Biochemist: A tryptophan on a helix, right beside a proline, marks this site on a SnoaL-like protein from Promicromonosporaceae. The binder is a nanobody, and numbering runs sequentially along each chain, not by an antibody scheme.

The target is: MTTTRLSAHDLIDGWGRLWNGELGLAPWLVTDDFTIRFGNPALAADADALRGPEALAEFIGAFRAGRDGLRYATTVERSGPGHAVCVWRADDDAAGVRVGGIDVFDLGDDGRAAHVWSVTAGRPLA

The starting nanobody is: EVQLVESGGGVVQPGGSLRLSCVASRIPVSLSIMAWYRQTPGNQRDWLATIFRKGTTYYADSVKGRFTVSRDNAKNTVYLQMNSLRPEDTALYYCRDETYNYWGQGTLVTVSS

Predicted starting complex, target first:
């Protein structure tokens, strides 16, 4: 079996595409035992029990229902051994939404995300 | 070890259709998350479509509405139906088992007049 290590840049780029609705990318980006923790209470109740790429795709799909105009963009990225960080923004002009946040990625051996801490801010940070 | 064999590639005119097949050995496709990717020379592989274990499907924005992934568990085969093909769909198409990280060898699709 040949395994190609996922770069932090490709992970963060794919993460943006995932949150923008390309939900089938989840298995490429996250480990089978993936978990996520949100600082945003509106997301936390459903997300704390989430495990793996299929559950992540379902979660994001449900979140995006009724938010068709919401678009994510990565504005800053950083990485090092076993971790990556992105600063992101999300906008929905029709709904008047302009928020930001920071995601911290704890990486598995092949560069996929094993865990993410996600903090949402009430405004773009970059 | 899992073997994935793609077939069904070929030359087709713009606006045409092709159906790709991916036959899996040793692992039932129903127990895996299966996906299709494509690659052009000098570029990274680009994700197209995924079928999850429960049968739920998702597509890249670039192919949504034109491509359909499906699965026949009895034949242990995953399909990619490609409609309304464009010259920019010309690529080597790969089947992947996302659960066990196996790739097929690819099948070439050329869209040209």
């Amino acid at each position: 079996m040949t395994t190609t290590r996922l770069s932090a840049h490709d992970l963060i780029d794919g993460w943006g595409r995932l949150w923008n609705g390309e939900l089938g990318l989840a298995p490429w980006l996250v480990t089978d035992d993936f978990t996520i923790r949100f600082g945003n209470p509106a997301l936390a109740a459903d997300a704390d029990a989430l495990r793996g790429p299929e559950a992540l795709a379902e979660f994001i799909g449900a979140f995006r229902a009724g938010r068709d105009g919401l678009r994510y963009a990565t504005t800053v990225e950083r990485s090092g051994p076993g971790h990556a960080v992105c600063v992101w923004r999300a906008d929905d002009d029709a709904a008047g939404v302009r928020v930001g946040g920071i995601d911290v990625f704890d990486l598995g051996d092949d560069g996929r995300a094993a865990h993410v801490w996600s903090v949402t801010a009430g405004r773009p940070l970059a | 070890e899992v073997q994935l064999v793609e077939s069904g590639g070929g030359v087709v005119q713009p606006g045409g259709s092709l159906r790709l097949s991916c036959v899996a050995s040793r692992i039932p496709v129903s127990l895996s998350i299966m996906a299709w990717y494509r690659q052009t020379p000098g570029n990274q592989r680009d994700w197209l479509a995924t079928i999850f274990r429960k049968g739920t499907t998702y597509y890249a924005d670039s192919v949504k509405g034109r491509f359909t992934v499906s699965r026949d568990n009895a034949k242990n085969t995953v399909y990619l139906q490609m409609n309304s093909l464009r010259p920019e769909d010309t690529a080597l198409y790969y089947c992947r088992d996302e659960t066990y990280n196996y790739w097929g060898q690819g099948t070439l699709v050329t869209v040209s007049s």

How do they meet?

Structural biologist: Every structure and binding outcome here comes from prediction, not measurement. That tryptophan, target Trp28, lies against the binder's Arg96 and Trp103, with target Pro27 against the binder's Ile33, Phe52 and Glu98. The binder's Trp47, Thr50 and Tyr58 cover target Glu22 through Leu25, while its Arg53 and Lys54 pair with target Glu54 and Glu58.

Biochemist: The first trial is Ile33Tyr in CDR1, where isoleucine touches target Pro27. Where does it land relative to the start?

Structural biologist: Above it in predicted binding, so it becomes the template, the design that further substitutions build on. Tyrosine keeps target Pro27 and reaches Pro53 and Glu54. Binder Phe52 gains target Gly24 and binder Tyr58 gains target Ala57, though the salt bridge to target Glu58 goes. Broader packing probably outweighs that loss.

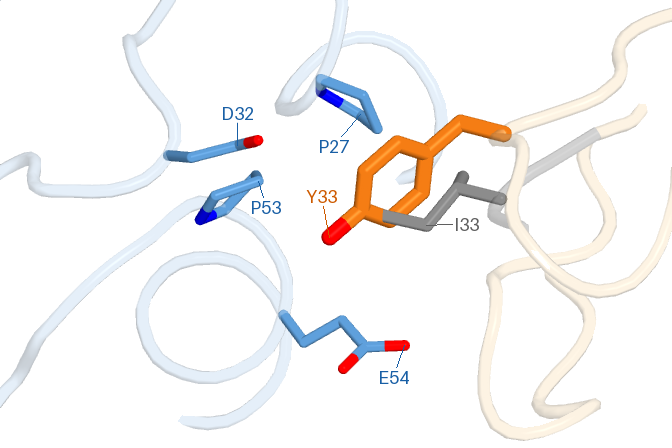
Ile33Tyr, with the old side chain gray, the new one orange, and target Pro27, Asp32, Pro53 and Glu54 blue. Dashes in these pictures mark polar contacts in a single prediction; the discussion ignores those that don't recur across predictions.

Biochemist: Tyr58 in CDR2 rests on target Leu23, Gly24 and Ala57. What does Tyr58Arg do to binding?

Structural biologist: It greatly weakens predicted binding, and no reliable placement emerges. A flexible, charged chain probably suits this largely nonpolar patch poorly.

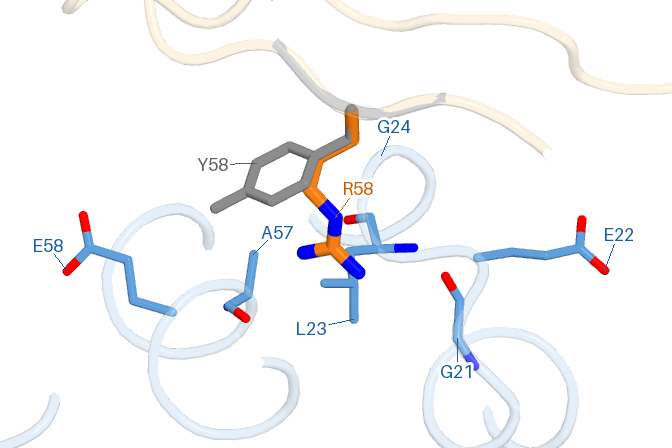
Tyr58Arg laid onto the earlier pose, near target Leu23, Gly24 and Ala57.

Biochemist: Thr99 in CDR3 just grazes target Arg112. Does the nanobody bind better with Thr99Glu?

Structural biologist: No, it is predicted to bind worse. The glutamate sits close to target Asp32, so repulsion between negative charges is the likely cost.

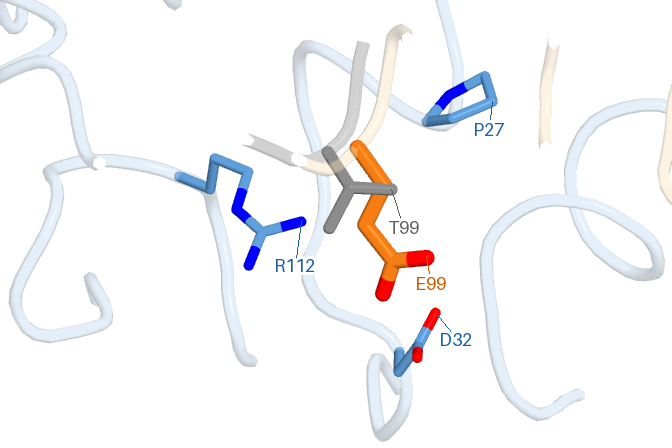
Thr99Glu with target Pro27, Asp32 and Arg112.

Biochemist: Arg96 in CDR3 leans on target Trp28. Does Arg96Trp weaken or strengthen the association?

Structural biologist: It weakens the modelled association sharply. The new ring still meets target Trp28, so the contacts don't explain the drop.

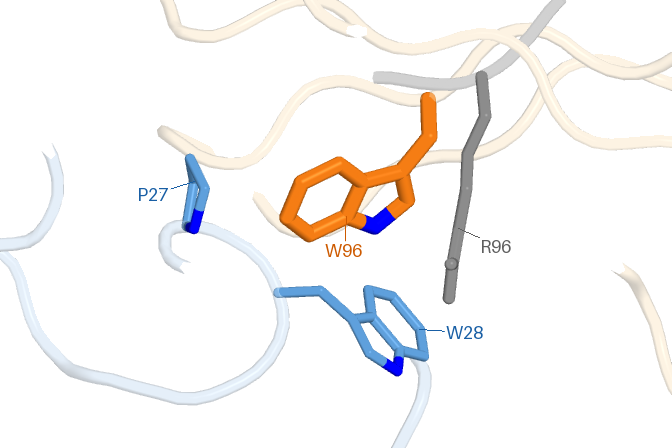
Arg96Trp beside target Pro27 and Trp28.

Biochemist: Tyr58Asn replaces the binder's ring over target Leu23, Gly24 and Ala57. Where does it land relative to the template?

Structural biologist: Far below it in the predictions, with no dependable binding arrangement. Asparagine is probably too short and polar to cover that surface.

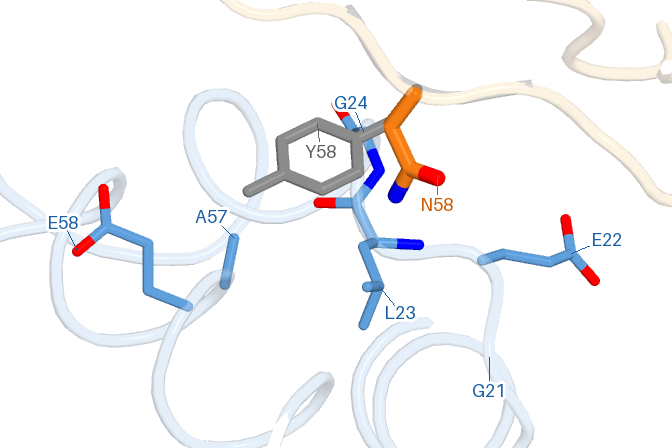
Tyr58Asn superimposed on the earlier pose, near target Leu23, Gly24 and Ala57.

Biochemist: What does Tyr58Ile, at that same patch, do to binding?

Structural biologist: Predicted binding falls steeply, and the nanobody's position is uncertain. Hydrophobicity alone seems insufficient, perhaps because a branched chain lacks the ring's reach and flat face.

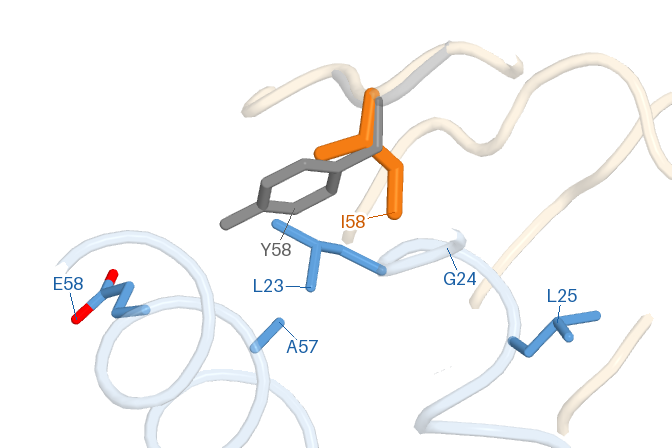
Tyr58Ile laid onto the earlier pose, with target Leu23, Gly24 and Ala57.

Biochemist: Ser32 in CDR1 has no consistent contact with the target. Is binding better with Ser32Arg?

Structural biologist: Yes, it is predicted to be better, and the template now carries Ser32Arg + Ile33Tyr. Arginine makes no consistent contact either, so the contacts leave this gain unexplained.

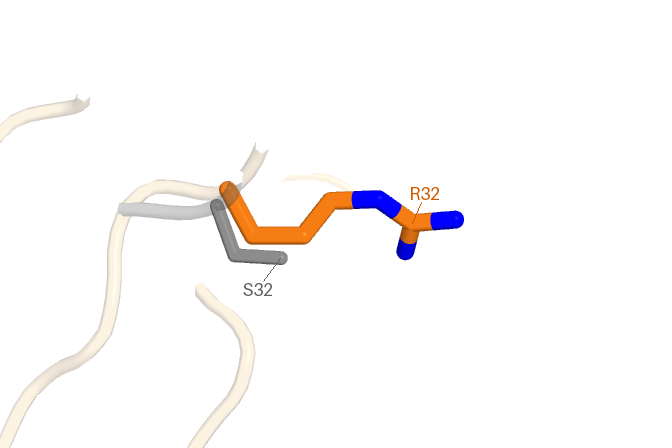
Ser32Arg, with no target residue close enough to be drawn.

Biochemist: In this template, Lys54 in CDR2 lies against target Glu54 and forms a salt bridge with it. Does Lys54His weaken or strengthen the association?

Structural biologist: It greatly weakens the computed association. Histidine still touches target Glu54 and hydrogen bonds to it, but is mostly uncharged, which suggests that the charge pairing matters.

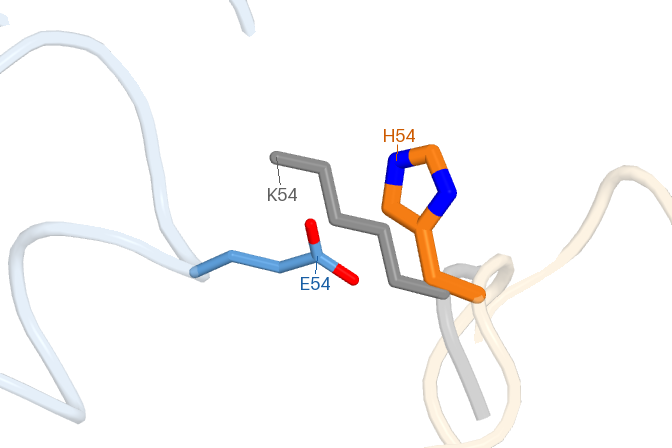
Lys54His beside target Glu54.

Biochemist: Binder Tyr33 spans target Pro27, Pro53 and Glu54. Where does Tyr33Asn land?

Structural biologist: Far below the template in predicted binding, without a trustworthy docked position. Aromatic rings pack well against prolines, and a small amide probably cannot replace that surface.

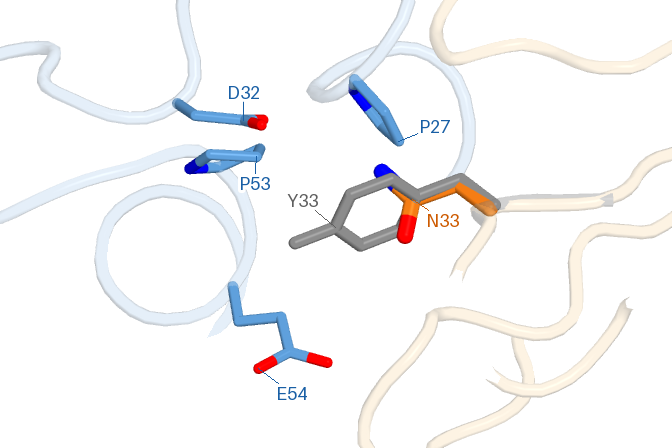
Tyr33Asn overlaid on the earlier pose, near target Pro27, Pro53 and Glu54.

Biochemist: Phe52 in CDR2 sits among target Gly24, Pro27, Glu54 and Ala57. What does Phe52Ile do?

Structural biologist: It severely weakens predicted binding and leaves the complex poorly defined. The ring bridges two helical stretches of the target, which isoleucine may be too short to do.

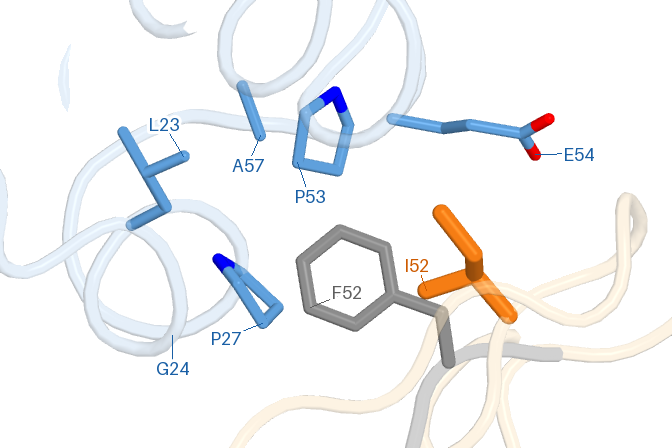
Phe52Ile with target Gly24, Pro27, Glu54 and Ala57.

Biochemist: Does the nanobody bind better with Arg96Ile, replacing its arginine on target Trp28?

Structural biologist: No, worse, according to the prediction. Isoleucine has no steady hold on the target, probably for lack of reach. Binder Trp103 now meets target Trp28 and binder Lys54 pairs with target Glu58, but these apparently don't compensate.

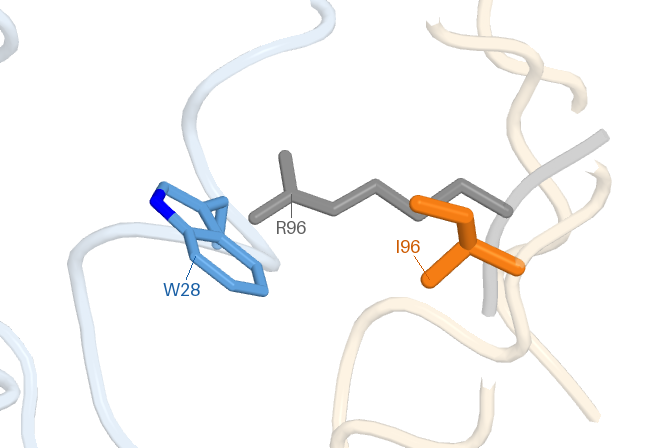
Arg96Ile near target Trp28.

Biochemist: Does Arg96Met, at the same contact, weaken or strengthen the association?

Structural biologist: It weakens the predicted association, although methionine keeps touching target Trp28. Contact alone seems insufficient. Arginine may add an attraction between its positive charge and the aromatic ring.

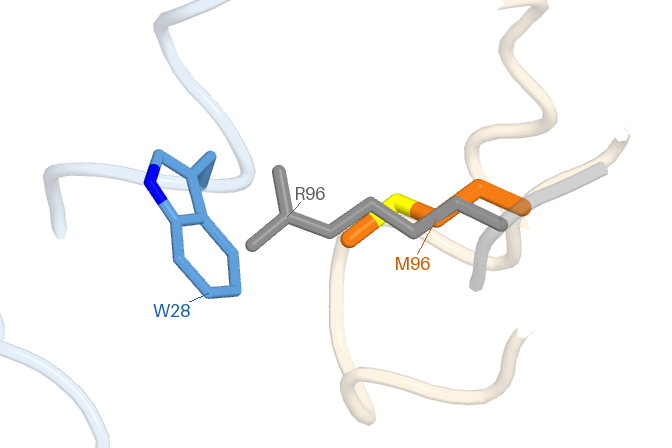
Arg96Met beside target Trp28.

Biochemist: Phe52Ser replaces the binder's ring among target Gly24, Pro27, Glu54 and Ala57. Where does that land?

Structural biologist: Far below the template, by prediction, and the nanobody cannot be placed reliably. Small, polar serine would probably leave a gap in the middle of the interface.

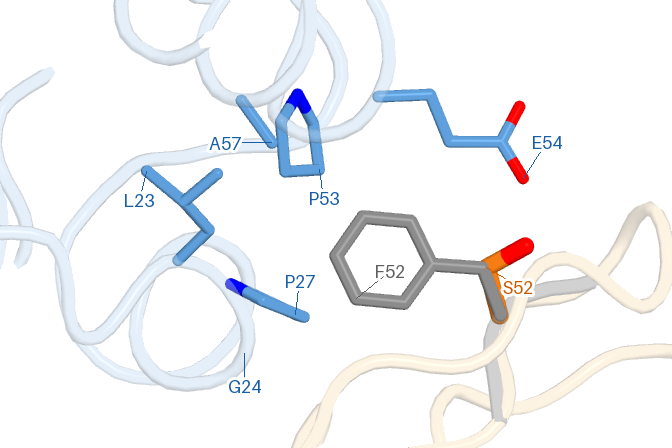
Phe52Ser laid onto the earlier pose, near target Gly24, Pro27, Glu54 and Ala57.

Biochemist: What does Phe52Leu do in the same spot?

Structural biologist: Computed binding is much weaker, again with no clear arrangement. Leucine is sizeable and hydrophobic, so the flat aromatic shape appears to be what counts.

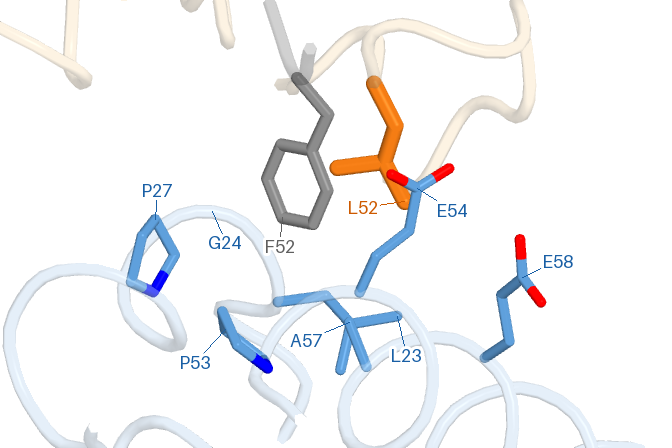
Phe52Leu with target Gly24, Pro27, Glu54 and Ala57.

Biochemist: Arg96Trp comes up again, now on the template containing Arg32, where Arg96 still meets target Trp28. Is binding better?

Structural biologist: No, it is predicted to be far worse, this time without a credible placement. Like the other replacements here, tryptophan removes the positive charge, and its rigid bulk may also fit poorly.

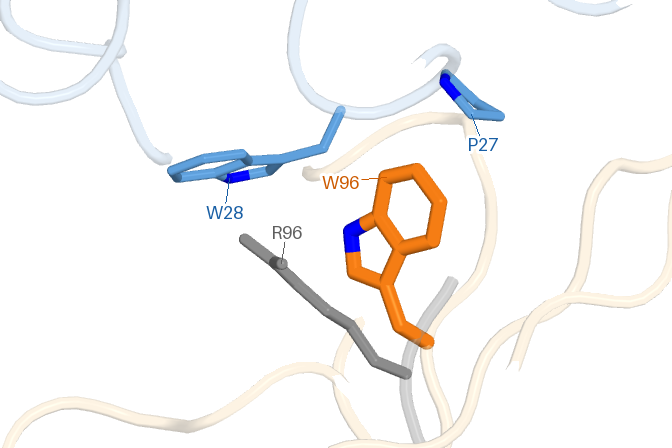
Arg96Trp with target Pro27 and Trp28.

Biochemist: Tyr58Phe removes the hydroxyl from the binder's ring on target Leu23, Gly24 and Ala57. Does it weaken or strengthen the association?

Structural biologist: It weakens the modelled association. The ring keeps target Leu23 and Ala57 but trades Gly24 for Glu58. Binder Thr56 gains a hydrogen bond to target Glu54, while binder Thr50 loses its bond to the backbone of target Gly24. The binder's Tyr33 and Trp47 also lose target Glu54 and Leu25, respectively. The hydroxyl may help seat the ring and its neighbours.

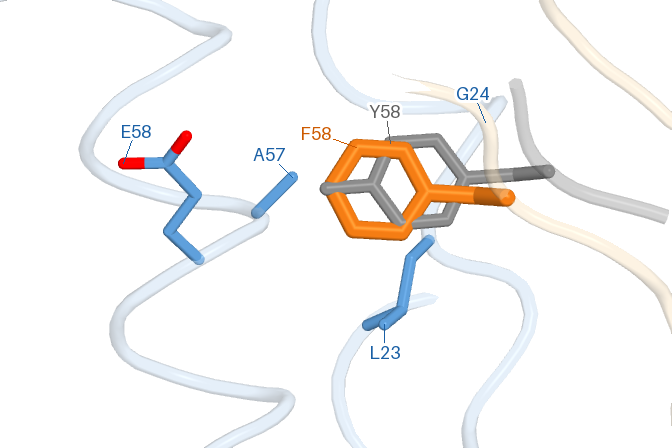
Tyr58Phe with target Leu23, Gly24, Ala57 and Glu58.

Biochemist: In the current template, binder Thr99 makes a backbone hydrogen bond to target Arg5. Where does Thr99Leu land?

Structural biologist: Far below the template in predicted binding. Leucine lies against target Pro27, and the hydrogen bond is gone. The larger side chain may pull the loop into a less favorable position.

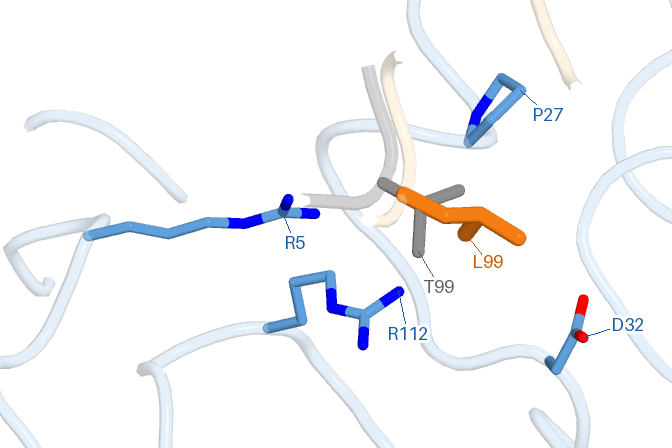
Thr99Leu with target Arg5, Pro27, Asp32 and Arg112.

Biochemist: What does Tyr33Arg do, replacing the binder's ring on target Pro27, Pro53 and Glu54?

Structural biologist: It greatly weakens predicted binding, and no convincing complex emerges. Arginine has length, but probably lacks the broad nonpolar face that suits those prolines.

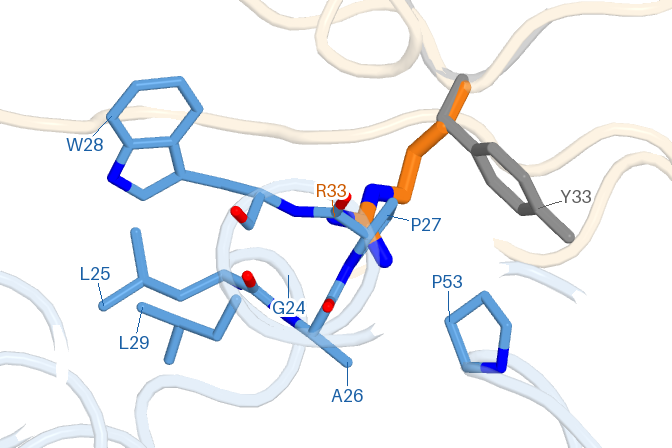
Tyr33Arg superimposed on the earlier pose, near target Pro27, Trp28 and Pro53.

Biochemist: Which design comes out best overall?

Structural biologist: The one with Ser32Arg + Ile33Tyr. It is predicted to bind far better than the start, though its modelled interface is only moderately certain.

Its sequence is: EVQLVESGGGVVQPGGSLRLSCVASRIPVSLRYMAWYRQTPGNQRDWLATIFRKGTTYYADSVKGRFTVSRDNAKNTVYLQMNSLRPEDTALYYCRDETYNYWGQGTLVTVSS

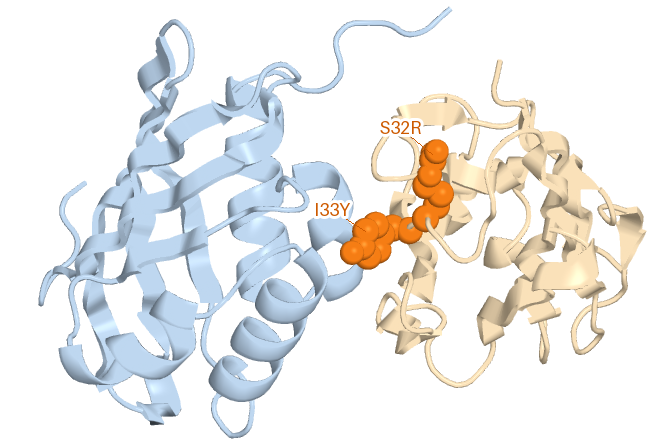
The whole final complex, with the target pale blue, the binder pale orange, and the side chains from Ser32Arg + Ile33Tyr as orange spheres.

Biochemist: So what does this target want from a binder?

Structural biologist: The predictions favor aromatic rings over its helical surface: binder Tyr33 against target Pro27 and Pro53, binder Phe52 between the helical stretches, and binder Tyr58, hydroxyl included, over target Leu23, Gly24 and Ala57. Around these they favor positive side chains, with binder Lys54 at target Glu54 and binder Arg96 on target Trp28. Binder Arg32 also helps, for no evident reason. The binder's Trp47 and Thr50 sit in the interface too, but no trial tests them.

The predictions argue against exchanging the rings for aliphatic, small polar or charged side chains, and against removing the charge at binder positions 54 and 96. At binder position 99 they favor keeping threonine over a bulkier leucine or a glutamate close to target Asp32.